Client: What is the target, and where does the binder sit on it?

Consultant: It is a DUF1858 domain-containing protein from the Terrabacteria group, possibly just one domain of it. The site is mostly helical, with a hydrophobic patch and several lysines. Everything said here about binding, structures and outcomes alike, is computed rather than measured.

Client: The target sequence is: MKKISLDDTIFKIVTAYPEIKEILFGLGFEDIIKPMMLKTAGKLMTLRKGSSFKKIELNAIVEEFKLHGFEIEE

The starting nanobody is: QLQLVESGGGLVQAGGSLRLSCTASGSTDYMGWFRQGPGKEREFVAVIDVGDGSTYYVDSVKGRFTISRDNAKNTLYLQMNSLKSEDTAVYYCAAVPKSDFKGYYWGKGTRVTVSS

Modelled complex:
Amino acid sequence: MKKISLDDTIFKIVTAYPEIKEILFGLGFEDIIKPMMLKTAGKLMTLRKGSSFKKIELNAIVEEFKLHGFEIEE
Amino acid sequence: QLQLVESGGGLVQAGGSLRLSCTASGSTDYMGWFRQGPGKEREFVAVIDVGDGSTYYVDSVKGRFTISRDNAKNTLYLQMNSLKSEDTAVYYCAAVPKSDFKGYYWGKGTRVTVSS
């Protein structure tokens, strides 16, 4: 089981598991995964912050990651 | 449309300090500094999350540069200490507008020249 935290940075989790880009794209986070954004704002953005910014239920994010074989720690 | 106005650039000797300022015309989620040296591509320097104040720096400036923000004045700062000749560049203020998460808006830049 691959483990990530809602408070890990987007840069960290995408670097650890490149397939997360596809998951994030499907959830509507297409802008943060663009190369310049990922290398800068992505060093500060997290799934928890992104949920608030995109107004996507945190539960929906957690369930989507679980469907892709991830365990969300919190 | 978000507007960014930088100031504070100039000529300084190696080992010296400068403080850059950037005033934004509207609300932002992220603000940062990039720089472009002679004959080089624009490169990232530092970024701040406006909401929680967290910061991230490129390794070459860690410990020498400090990014900060005055929320009341909607103004971004870059304190640059222990300047080196390789810090010579045009420094650009950049920001991601609030509720517009598509990329950075850019200022016109302010020139910093570090002499040996």

How do they meet?

Consultant: I number each chain sequentially, without an antibody scheme. Binder Y30, V47 and F101 together cover target I32, A41, L44, M45 and F53. Binder Y104 lies against target M36, M37 and T40, and binder Y56 hydrogen-bonds to target K43. Binder D49 and D52 form salt bridges with target K49.

Client: What does F101->R do to the binder?

Consultant: It is predicted to be strongly deleterious. Binder F101 rests against target I32, M45 and F53, and the mutant cannot be placed reliably. In this setting, trading the ring for a charged side chain probably leaves that hydrophobic surface poorly covered.

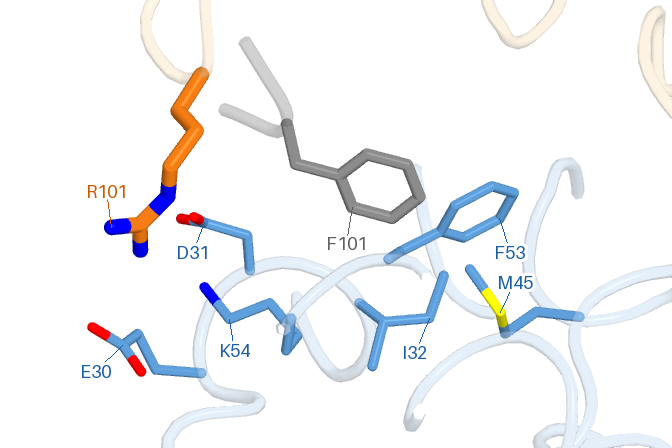
F101->R is overlaid on the earlier pose near target I32, M45 and F53, with the old side chain gray, the new one orange and target residues blue. Throughout, dashed lines are the polar contacts of just the one model drawn; the description keeps to bonds found in a majority of the models.

Client: And Y104->H?

Consultant: This substitution is predicted to be strongly deleterious. Binder Y104 touches target M36, M37 and T40 and hydrogen-bonds to T40. With histidine, no dependable binding mode emerges, perhaps because the smaller, more polar ring suits the methionines less well.

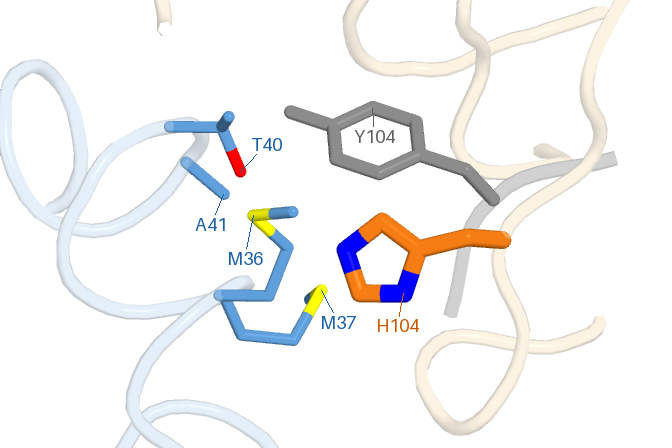
Y104->H is shown beside target M36, M37, T40 and A41.

Client: How does D29->S/Y56->G fare?

Consultant: The pair is predicted to be deleterious. Binder D29 contacts target F53, while binder Y56 leans on target K43 and L44 and hydrogen-bonds to K43. The mutant's placement is uncertain. Losing the whole tyrosine side chain is a plausible cost, but the two effects cannot be separated.

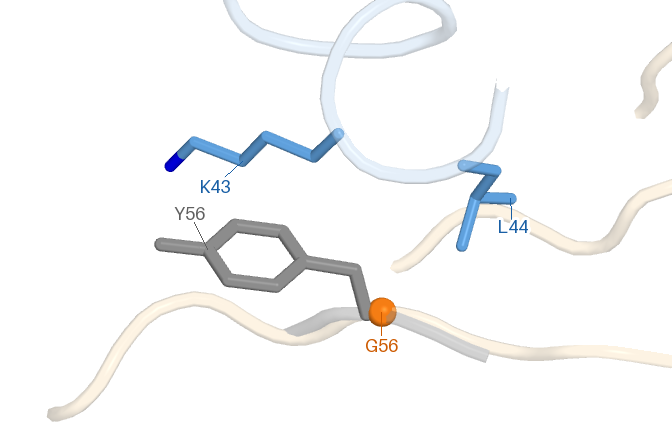
Y56->G is shown with target K43 and L44.

Client: What about S54->F?

Consultant: That mutant is predicted to be strongly deleterious. Binder S54 only grazes target L44 and K49, and phenylalanine leaves the complex poorly defined. A bulky ring may crowd the salt bridges to that lysine.

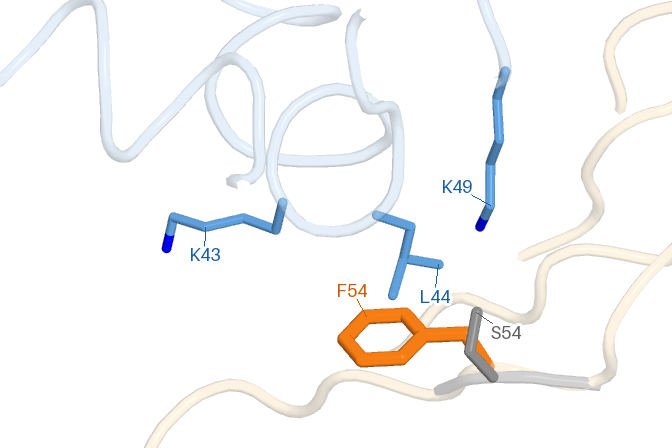
S54->F is laid onto the earlier pose near target K43, L44 and K49.

Client: What happens with Y30->F/F101->P?

Consultant: Together they are predicted to be strongly deleterious. Binder Y30 sits against target A41, L44 and M45, and binder F101 against target I32, M45 and F53. The mutant has no trustworthy orientation. Proline removes a ring and constrains the loop backbone, which could explain the loss, though neither substitution is isolated.

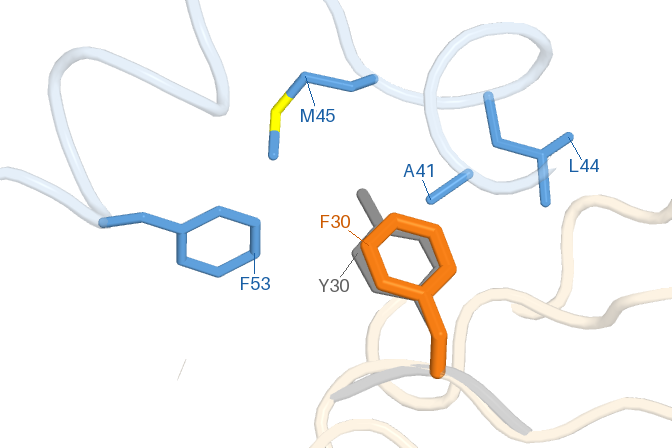
Y30->F is superimposed on the earlier pose by target A41, L44, M45 and F53.

Client: And I48->V?

Consultant: It is predicted to be neutral. Either side chain at binder position 48 merely brushes target L44, so one carbon fewer seems to matter little. The substitution is not kept, and the starting sequence remains the best design so far.

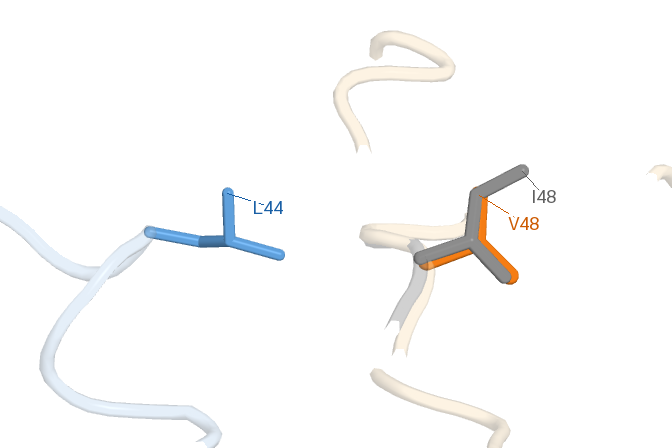
I48->V is shown near target L44.

Client: What about its neighbour, V47->A?

Consultant: This one is predicted to be strongly deleterious. Binder V47 nestles against target L44, and the alanine mutant finds no convincing fit. A lone methyl group is probably too short to maintain that hydrophobic contact.

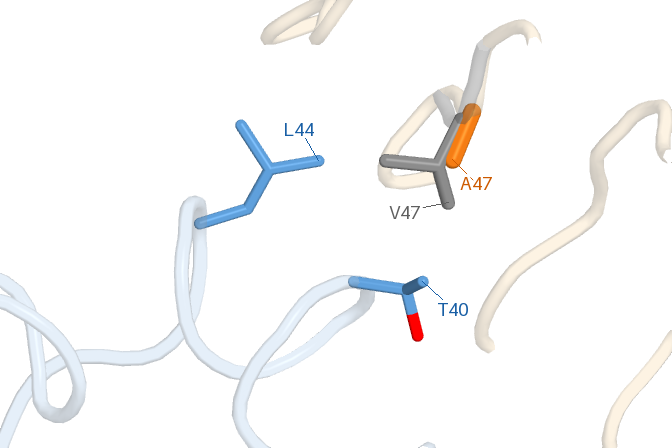
V47->A is overlaid on the earlier pose beside target T40 and L44.

Client: How does Y104->A compare with the best design so far?

Consultant: Alanine is predicted to be strongly deleterious. It removes the side chain that covers target M36, M37 and T40, and the binder can no longer be positioned with confidence. Taken with histidine, this suggests the position needs a large aromatic surface.

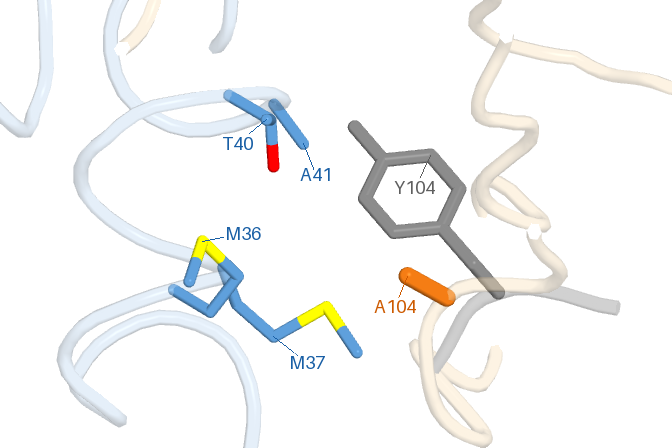
Y104->A is shown against target M36, M37, T40 and A41.

Client: What comes of V47->I/D49->V/G103->V?

Consultant: The combination is predicted to be strongly deleterious. Beforehand, binder V47 contacts target L44, binder D49 pairs with target K49, and binder G103 skims target M37. Afterwards the arrangement is unclear. Valine cannot keep the salt bridge, but added bulk at either other position could also contribute.

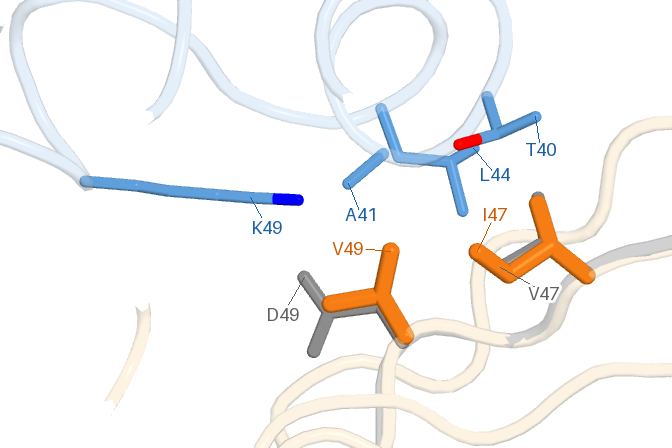
V47->I/D49->V is laid onto the earlier pose near target T40, A41, L44 and K49.

Client: And S54->D/T55->S/F101->I?

Consultant: These are predicted to be strongly deleterious as a set. Binder S54 and T55 lie at the fringe of target L44, whereas binder F101 meets target I32, M45 and F53. No reliable complex results. Isoleucine may cover less surface, or another aspartate may repel binder D49 and D52. The starting design still stands.

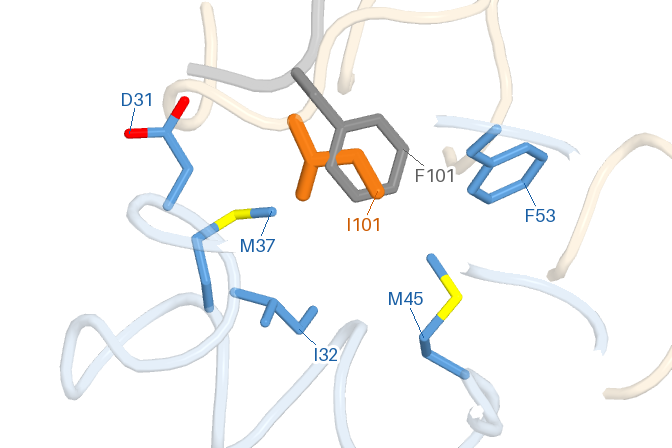
F101->I is shown among target I32, M37, M45 and F53.

Client: What does Y30->F/T55->W/F101->R give?

Consultant: It is predicted to be beneficial and becomes the best design so far. Binder F30 keeps the tyrosine's contacts with target A41, L44 and M45 and adds F53. Binder R101 gives up target I32 and M45, but lies along F53 and hydrogen-bonds to its backbone. Binder W55, like the threonine, hardly reaches target L44, and binder Y56 loses its contact with that leucine.

F101->R alone is predicted to be strongly deleterious, so context matters. Perhaps the more hydrophobic F30 takes over some coverage of the patch, but no single substitution can be credited.

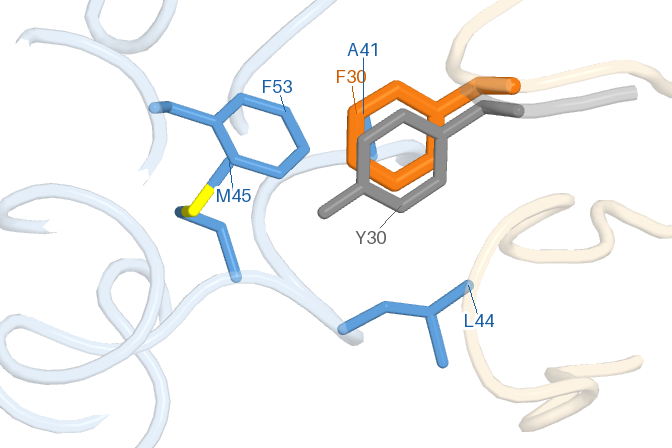
Y30->F is shown with target A41, L44, M45 and F53.

Client: With those carried forward, what about Y104->W?

Consultant: Tryptophan is predicted to be beneficial, and it is kept. Binder W104 retains the contacts with target M37 and T40, including the hydrogen bond to T40, and lets go of M36. The contacts alone do not explain the gain, though a preference for a broad ring fits the histidine and alanine results too.

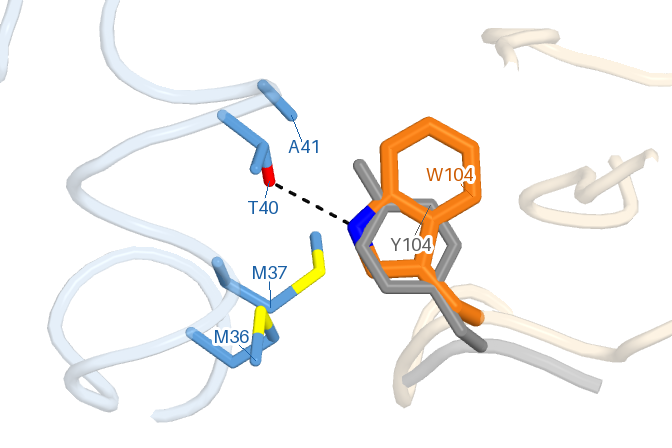
Y104->W is shown next to target M36, M37, T40 and A41.

Client: How does P97->N/K98->F do?

Consultant: This mutant is predicted to be strongly beneficial, making it the best design so far. Binder P97 and K98 have no persistent contact with the target, and neither does N97. Binder F98, however, settles against target A41, M45 and F53 and makes a backbone hydrogen bond to target K54.

Elsewhere, binder R101 leaves target F53 for D31, binder W104 gains target A41, and binder S54 hydrogen-bonds to target K49, while binder V96 loses target M37. A new ring on the hydrophobic patch is the likeliest explanation, although removing proline may help the loop rearrange.

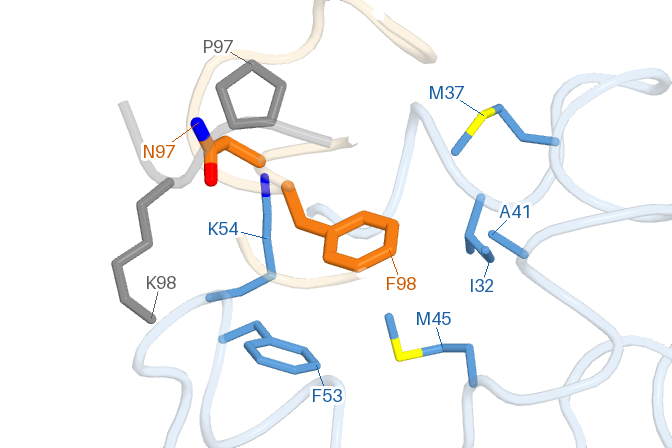
P97->N/K98->F is shown near target A41, M45, F53 and K54, with the old binder laid onto the new pose.

Client: What is the effect of Y56->D on that design?

Consultant: It is predicted to be deleterious. Binder Y56 lies along target K43 and hydrogen-bonds to it, whereas aspartate scarcely reaches it. Binder F98 picks up target M37, but that does not compensate. An opposite charge apparently offers the lysine little when the side chain is so short, and tyrosine stays.

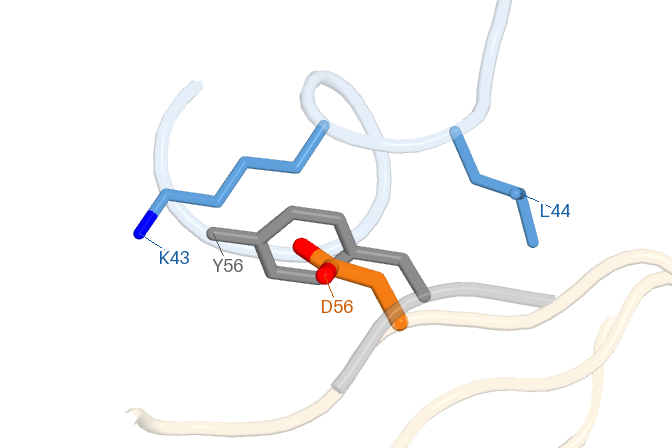
Y56->D is shown beside target K43 and L44.

Client: And F98->K/R101->F?

Consultant: Restoring these starting residues is predicted to be deleterious. Binder K98 makes no lasting contact, forfeiting the ring's hold on target A41, M45 and F53 and the hydrogen bond to target K54. Binder F101 reaches target M45 and F53 in place of the arginine's contact with D31. The patch seems better served by a ring at position 98, so F98 and R101 remain.

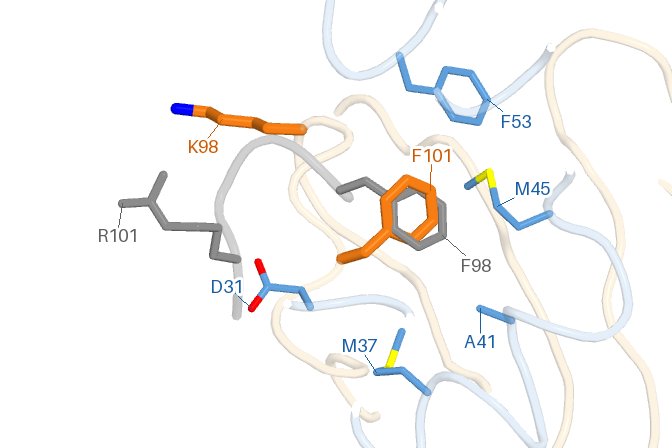
F98->K/R101->F is shown near target D31, A41, M45 and F53, with the old binder overlaid on the new pose.

Client: What about Y56->D/F98->M/R101->W?

Consultant: The three together are predicted to be strongly deleterious. Binder D56 touches target K43 without the hydrogen bond. Binder M98 keeps target M45 and F53 but loses A41 and the bond to K54. Binder W101 adds target M37 to the D31 contact, while binder W104 no longer fits snugly against target T40 and A41. Y56->D is unfavorable alone, and the other two probably add to the cost.

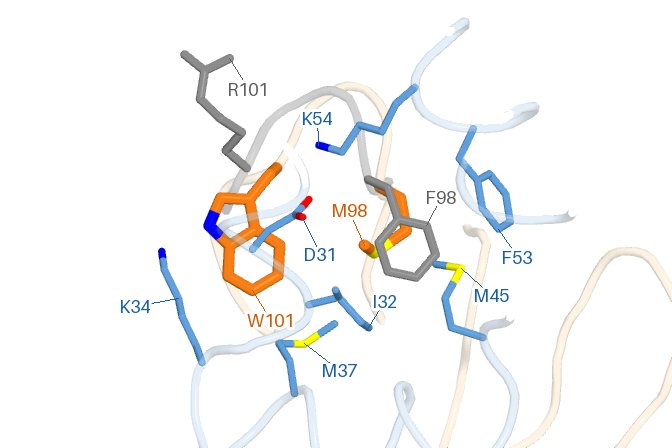
F98->M/R101->W is shown among target D31, M37, M45, F53 and K54.

Client: Which design is best overall?

Consultant: It carries Y30->F/T55->W/P97->N/K98->F/F101->R/Y104->W. It is predicted to be far better than the start, with a confidently modelled interface.

Its sequence is: QLQLVESGGGLVQAGGSLRLSCTASGSTDFMGWFRQGPGKEREFVAVIDVGDGSWYYVDSVKGRFTISRDNAKNTLYLQMNSLKSEDTAVYYCAAVNFSDRKGWYWGKGTRVTVSS

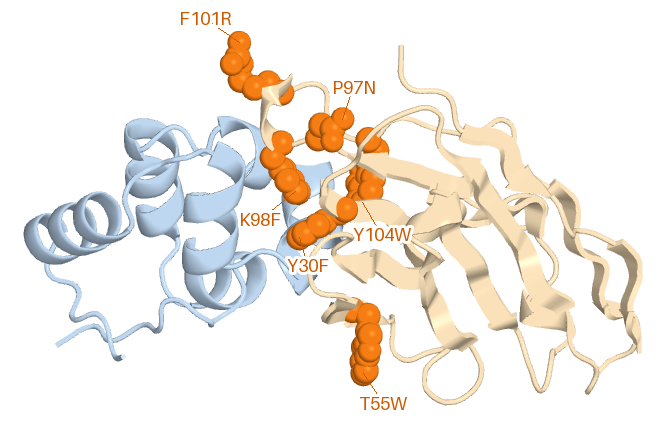
The final complex shows the target in pale blue and the binder in pale orange, with side chains that differ from the start as orange spheres.

Client: So what does this target want from a binder?

Consultant: The predictions favor aromatic coverage of its hydrophobic patch. Binder F30 and F98 share target A41, M45 and F53, and binder W104 spans target M37, T40 and A41, hydrogen-bonding to T40. Binder V47 supplies a branched aliphatic contact with target L44.

They also favor polar partners for the lysines: binder Y56 for target K43, and binder D49, D52 and S54 for target K49. Arginine at binder position 101 is favored only in designs where another ring covers target F53. The separate contributions of binder W55 and N97 are unknown.

On the binder, the predictions argue against a smaller side chain at 104, alanine at 47, a bulky ring at 54 and aspartate at 56. They also discourage taking a ring off the hydrophobic patch with nothing to replace it.